The starting design is a nanobody that sits across helices and loops of a polymerase beta nucleotidyltransferase domain-containing protein from the unclassified Parcubacteria group.

Target: MIKDEYIQQIKKVVEQVLGKKKVKVFLFGSATRQERFHDCGLGLVGKVSKPDVRRLQSIFEESVLPYKVDVVDFNQVSAVFKQNVFKQPIIWIKR

Starting nanobody: QVQLVESGGGLVQAGGSLRLSCAASGSTFSLYSMGWYRQAPGKQRDFLAVILTNGFTDYADSVKGRFTISRDNAKNTAYLQMNSLKVEDTAVYYCAAANEVNPGRRYWGQGTQVTVSS

Folding the sequences together gives this model.
């Protein structure tokens, strides 16, 4: 399970980039279920722009966080992928 | 905008200890999370430890229990105390800084060589 201190760091980044935008943001993937450092999915829904996805990805690549954060535009993924993600626990970052 | 300078590296026998320092300048240190990384020749830069502005620490499994990250905001310095050193700890050690308040690019020091001999 991703530690709360890392969730707070991710929230800070999301607020800086997307705080005024109509985009909902959640954490998904193995980081919501495992204790070890792993890939962490950051899902974006709503009025998602490509520049914002690139900005978020760049910030996380340049952070001191031990997680590899993958930023995913859920408007661009398959319905099967969405179903599989939402069958598992998620953590809402921005509503 | 943040300048980081590592020091304290050197040659040490296996089982020994070193304390690395990372002196920061050019910005408000207390706003920055600090990390330590290392890179052996031809390998990727590996995460070792992080200390957040609120004092939270975390470690890679390979160094947990042997290495301790700390910070002194009054001295604008982060530290890595390295105990029970092994030959496989031989690498260039880098500190990194990232602004927690205004996230952006990560800043790196120039690195300090640590060589552990058997």
């Amino acid at each position: 399970m991703i530690k709360d201190e890392y969730i707070q760091q991710i929230k800070k980044v999301v607020e800086q980039v997307l705080g005024k935008k109509k985009v909902k943001v959640f954490l998904f993937g193995s980081a919501t279920r495992q204790e070890r450092f792993h890939d962490c999915g950051l899902g974006l829904v709503g009025k998602v722009s490509k520049p914002d996805v690139r900005r978020l990805q760049s910030i996380f690549e340049e952070s001191v966080l031990p997680y590899k954060v993958d930023v995913v535009d859920f408007n661009q993924v398959s319905a099967v992928f969405k179903q599989n993600v939402f069958k598992q626990p998620i953590i809402w970052i921005k509503r | 905008q943040v300048q980081l300078v590592e020091s304290g590296g050197g040659l040490v026998q296996a089982g020994g200890s070193l304390r690395l320092s990372c002196a920061a300048s050019g910005s408000t240190f207390s706003l920055y999370s600090m990390g330590w990384y290392r890179q052996a020749p031809g390998k990727q830069r590996d995460f070792l430890a992080v200390i957040l502005t609120n004092g939270f620490t975390d470690y890679a499994d390979s160094v947990k229990g042997r290495f301790t990250i700390s910070r002194d905001n009054a001295k604008n310095t982060a530290y890595l105390q390295m105990n029970s050193l092994k030959v496989e700890d031989t690498a260039v050690y880098y500190c990194a800084a990232a602004n927690e308040v205004n996230p952006g690019r990560r800043y790196w020091g120039q690195g300090t060589q640590v060589t552990v001999s058997s």

Residues are numbered sequentially along each chain, not by an antibody scheme. CDR2 covers target K3, E5, Y6 and Q9. CDR3 reaches from target Q9, K12, V13 and Q16 across to E61 through V64. In the framework, binder F47 rests against target F37 and P66, and binder D61 pairs with target R36. All structures and binding outcomes here are computed, and none has been measured.

## L52F

With L52F in CDR2, predicted affinity rises. The leucine lies against target E5 and Q9, and phenylalanine keeps both while reaching Y6. The broader ring probably covers this helix face more fully. This candidate becomes the incumbent.

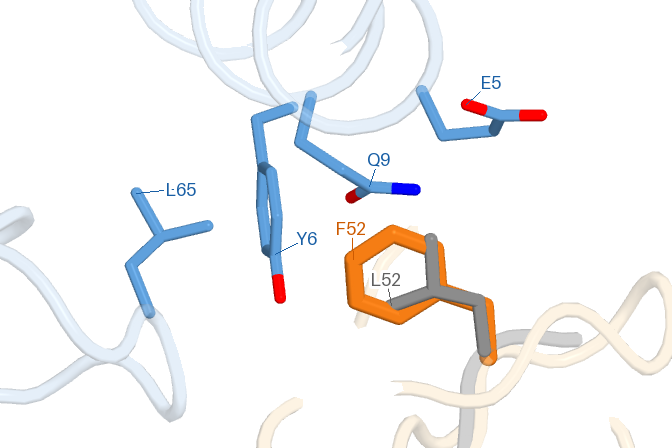
L52F beside target E5, Y6, Q9 and L65, with the old side chain gray, the new one orange and target residues blue. Throughout, dashed lines are the polar contacts of just the one model drawn; only those that persist from model to model count as bonds in the text.

## F52D, D58S and E100L

Combining F52D, D58S and E100L is expected to hurt badly. No reliable pose emerges. The candidate trades the ring for a carboxylate near target E5 and removes the acids that pair with target K3 and K12. Any of these could be responsible.

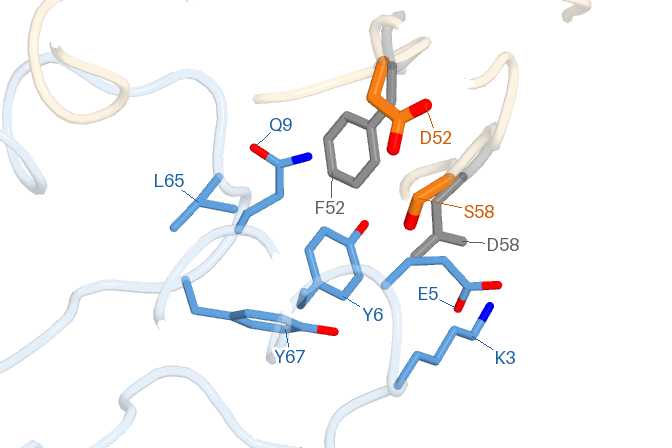
F52D and D58S, laid onto the incumbent's pose, near target K3, E5, Y6 and Q9.

## G35I and E100A

Predicted affinity falls steeply with G35I and E100A. In CDR1, G35 only grazes target V64, while E100 in CDR3 lies against target Q9 and forms a salt bridge with K12. The candidate cannot be placed with confidence, so crowding by isoleucine and loss of the charge pair both remain possible causes.

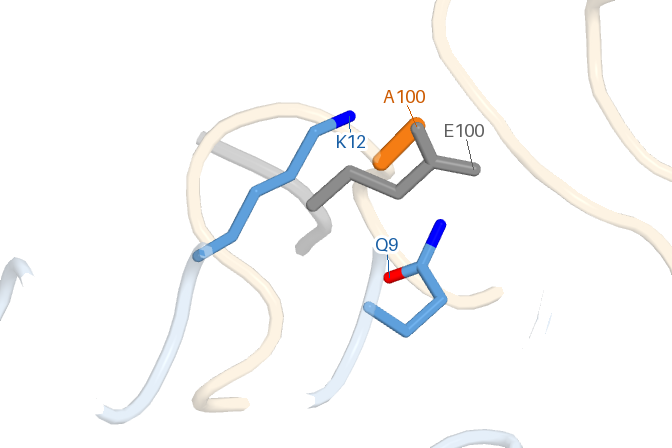
E100A with target Q9 and K12.

## S33M, F56I and D58N

The candidate carrying S33M, F56I and D58N is expected to be a much weaker binder. Its position on the target is unresolved. Methionine adds bulk near target V64, isoleucine replaces the ring lying across target K3, E5 and Y6, and asparagine lacks the charge to pair with K3. Their effects cannot be separated.

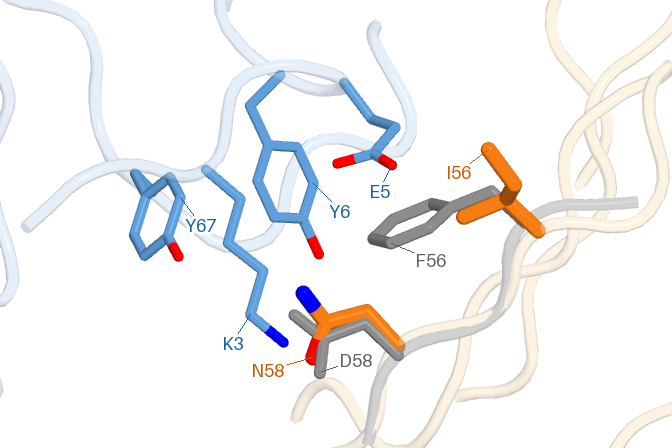
D58N and F56I on the incumbent's pose, with target K3, E5, Y6 and Y67.

## P103G

On its own, P103G makes predicted affinity fall sharply. This CDR3 proline rests on target V13 and Q16, and with glycine there is no convincing pose. Glycine removes the contact surface and loosens the backbone, and either could cost the loop its seat.

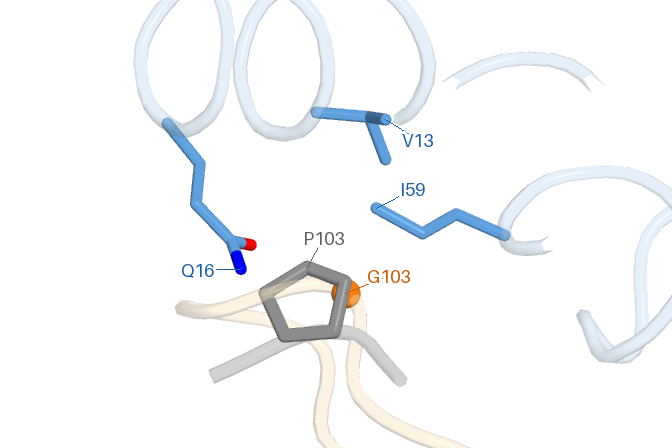
P103G near target V13, Q16 and I59.

## A98Q and P103L

Together, A98Q and P103L are expected to hurt greatly. The binding arrangement becomes uncertain. Glutamine puts a long polar group where alanine meets target V64, and leucine puts a flexible branched chain where proline meets V13 and Q16. Either may fit poorly.

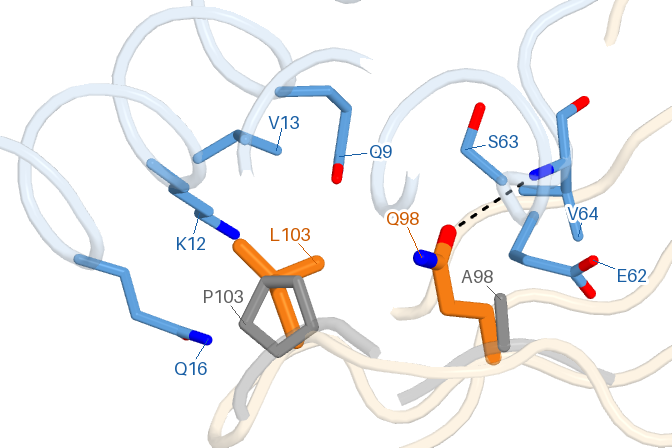
P103L and A98Q among target V13, Q16, S63 and V64.

## A98I

A98I alone is expected to give a far weaker binder. Alanine sits directly against target V64, and the isoleucine candidate finds no dependable pose. A hydrophobic side chain should suit a valine partner, so size or shape is the likelier problem.

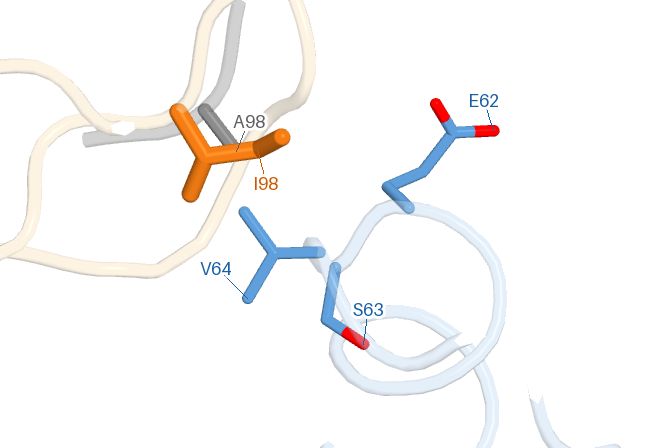
A98I beside target E62, S63 and V64.

## F56V and R106Y

With F56V and R106Y, predicted affinity falls a long way. No trustworthy complex results. Valine offers target K3, E5 and Y6 less surface than the ring does. In CDR3, R106 hydrogen-bonds to the backbone of target E61 through S63, a network tyrosine is unlikely to reproduce in full. Neither mutation is isolated.

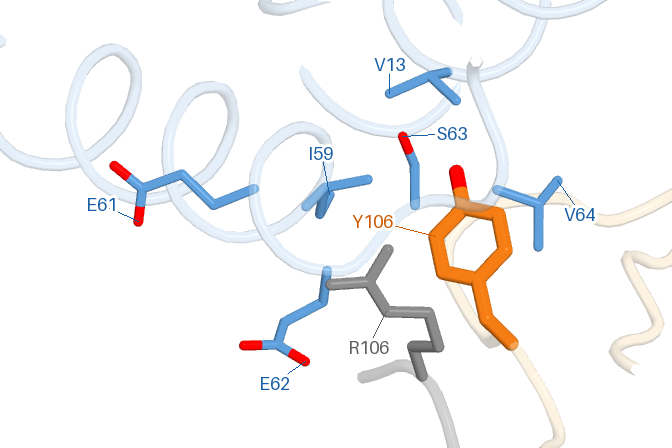
R106Y near target E61, E62, S63 and V64.

## S33D

S33D is expected to hurt severely. Serine hardly contacts target V64, whereas aspartate presses on it and hydrogen-bonds to target Q9. Binder A98 gains contact with target S63, but binder P103 comes off target V13. Partly burying a charge beside a valine, and disturbing CDR3, may outweigh the new bond.

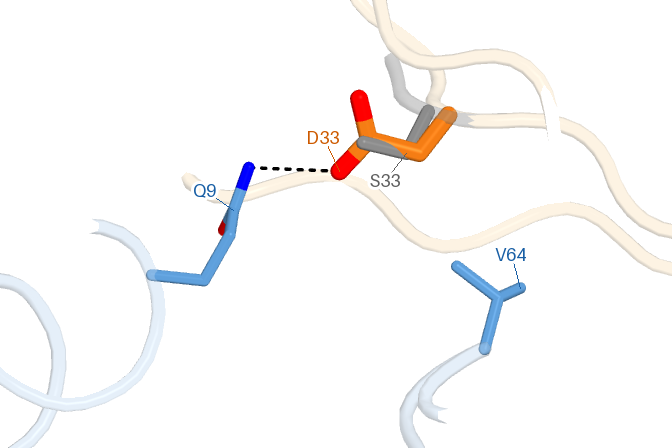
S33D with target Q9 and V64.

## G35M, A98V and N102R

The candidate with G35M, A98V and N102R is expected to be a stronger binder. M35 now reaches target V64, and V98 touches S63 as well as V64. R102, like the asparagine, only brushes target Q16. Binder F52 also settles onto V64 as binder V50 eases off it. The backbone of binder E100 gains hydrogen bonds to target Q9 and K12, though its packing on Q9 goes, as does the salt bridge from binder D58 to target K3.

Closer enclosure of V64 is a plausible explanation, but no single mutation can be credited. All three carry forward in the new incumbent.

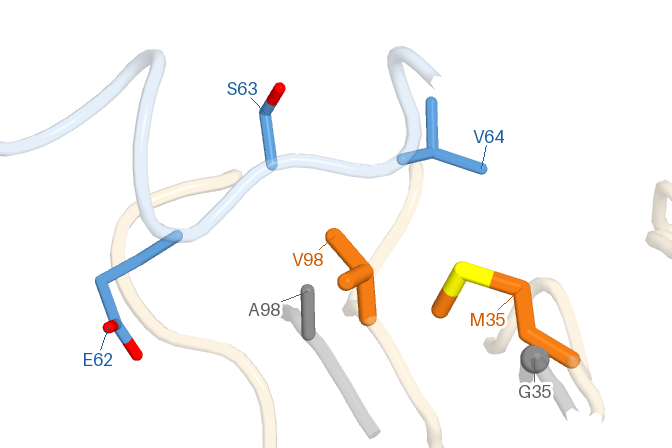
A98V and G35M around target E62, S63 and V64.

## P103S

Predicted affinity falls heavily with P103S. Serine keeps the backbone hydrogen bond to target Q16 but gives up proline's contact with K12 and V13. Binder E100 loses its backbone bonds to target Q9 and K12, and binder D58 regains target K3. Serine seems too small to hold this part of CDR3 against the helix.

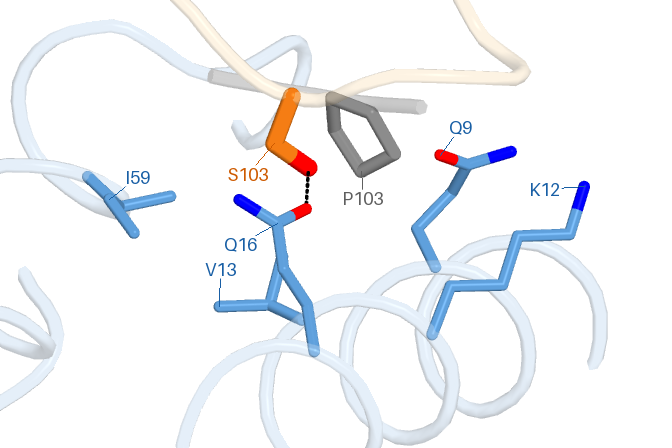
P103S near target Q9, K12, V13 and Q16.

## V50L

V50L in CDR2 is expected to give a weaker binder. Valine only skims target Y6 and V64, while leucine makes firm contact with Y6 and P66. Binder E100, however, loses its backbone bond to target Q9. The extra bulk may shift the nanobody, although the contacts do not fully explain the loss.

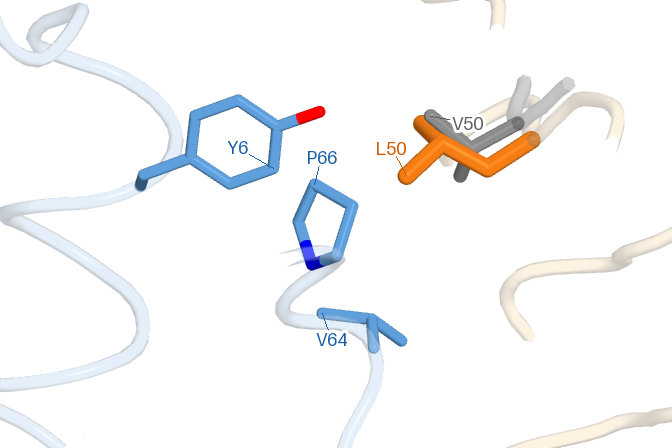
V50L with target Y6, V64 and P66.

## S33M

Taken alone, S33M is expected to hurt a great deal. Serine sits at the edge of target V64, and methionine leaves the pose undetermined. Considered alongside aspartate, this suggests little room at position 33 for a larger side chain, charged or not.

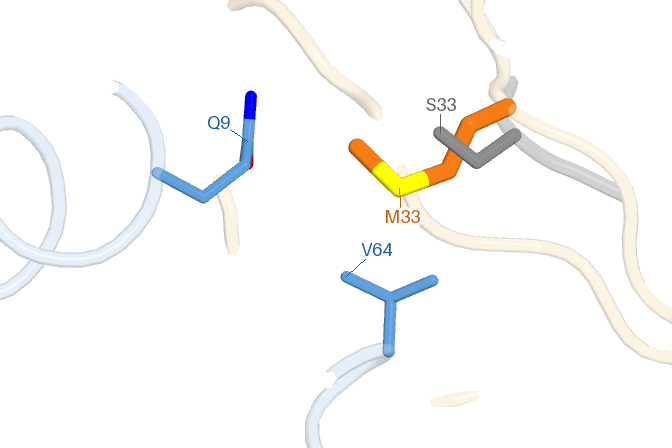
S33M beside target Q9 and V64.

## P103T and R106N

P103T with R106N makes predicted affinity fall drastically. The complex cannot be modelled reliably. Threonine may not match proline's fit against target K12 and V13, and asparagine probably lacks arginine's reach to the backbone of target E61 and S63. The loss could come from either.

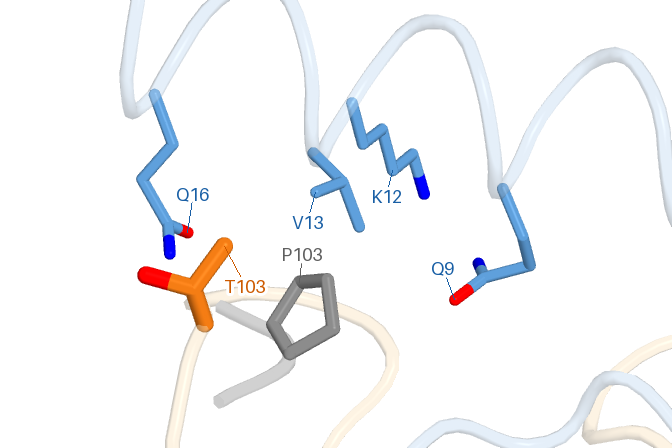
P103T, superposed on the incumbent's pose, with target Q9, K12, V13 and Q16.

## S33G and P103Q

With S33G and P103Q, predicted affinity rises. Glycine, like serine, makes only glancing contact with target V64. Glutamine gives up proline's contact with target K12 but keeps V13 and the backbone bond to Q16, and adds hydrogen bonds to Q9 and the V64 backbone. Binder D58 recovers target K3, and binder E100 exchanges its backbone bonds to target Q9 and K12 for a side-chain bond to Q9.

Glutamine appears long and polar enough to bridge helix and loop, which the earlier replacements could not readily do. Glycine may make room, so the credit cannot be divided. This candidate is now the incumbent.

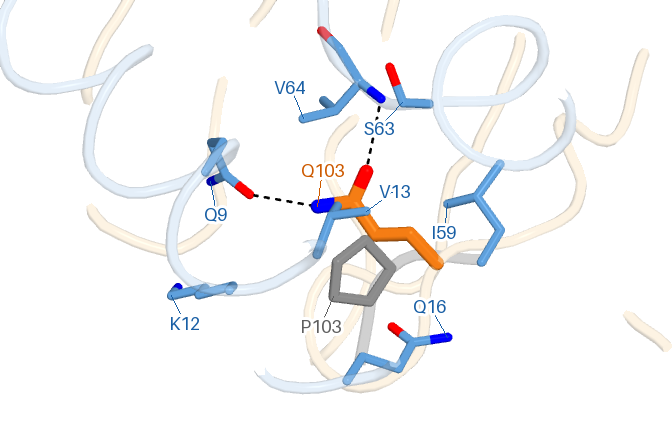
P103Q among target Q9, V13, Q16 and V64.

## G33L, F52L and V98I

The combination of G33L, F52L and V98I is expected to be a much weaker binder. No credible pose is found. Leucine at 52 removes the ring spanning target E5, Y6, Q9 and V64, while the other mutations add bulk beside V64. Each resembles an earlier unfavorable choice, but their shares are unknown.

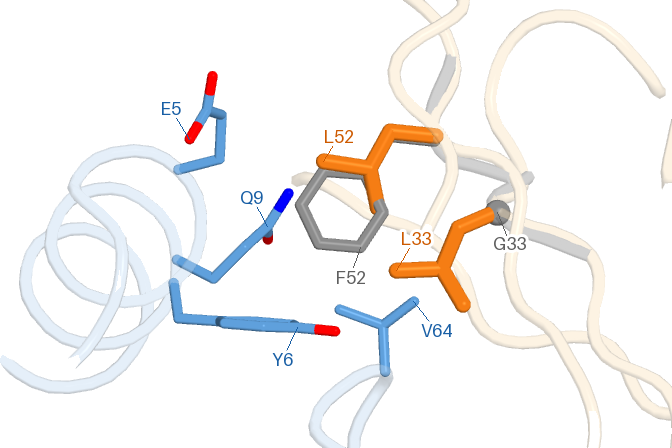
F52L and G33L, placed on the incumbent's pose, near target E5, Y6, Q9 and V64.

## F52Y and R102D

F52Y with R102D is expected to hurt substantially. The placement is again uncertain. Tyrosine adds a hydroxyl to a ring already fitted among target E5, Y6, Q9 and V64. Aspartate would seem to relieve the like-charge approach of binder R102 to target R55, but it could also disturb CDR3. The contacts do not settle the cause.

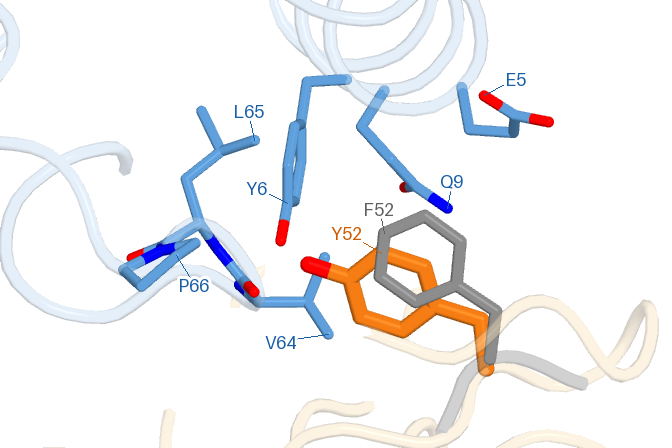
F52Y overlaid on the incumbent's pose, with target Y6, Q9, V64 and L65.

## What the target wants

The best design carries S33G, G35M, L52F, A98V, N102R and P103Q. It is expected to be a far stronger binder than the start, and its interface is predicted with confidence.

Final nanobody: QVQLVESGGGLVQAGGSLRLSCAASGSTFSLYGMMWYRQAPGKQRDFLAVIFTNGFTDYADSVKGRFTISRDNAKNTAYLQMNSLKVEDTAVYYCAAVNEVRQGRRYWGQGTQVTVSS

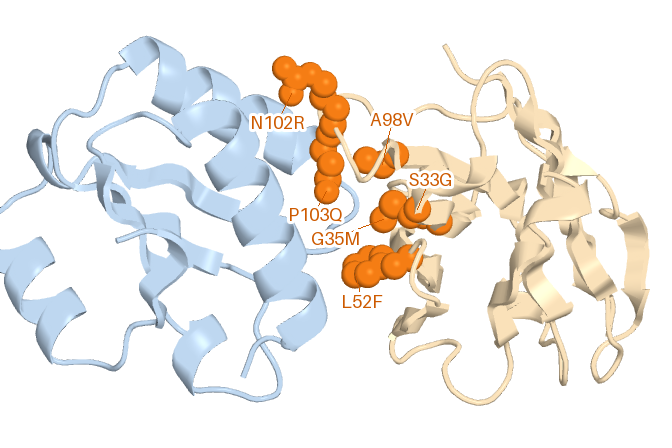
The final complex, with the target pale blue, the binder pale orange and side chains that differ from the start as orange spheres.

The predictions favor a close hydrophobic fit around target V64, supplied by binder M35, F52 and V98, with F52 and F56 covering the target's first helix. At binder 103 they favor a side chain that holds target V13: proline does, and glutamine, tested with G33, also bonds to target Q9 and the V64 backbone.

The polar contacts to preserve are binder D58 with target K3 and Y6, binder E100 with target Q9, and binder R106 along target E62 and S63, though these positions change only in combinations. Framework F47 and D61 remain on target P66 and R36, untested. Binder R102 lies near target R55 and has no demonstrated benefit of its own.

The predictions disfavor side chains larger than serine at binder 33, leucine at 50, isoleucine at 98, and glycine or serine at 103. An added contact is not enough here, since S33D and V50L each gain some while CDR3 loses part of its hold and predicted affinity falls.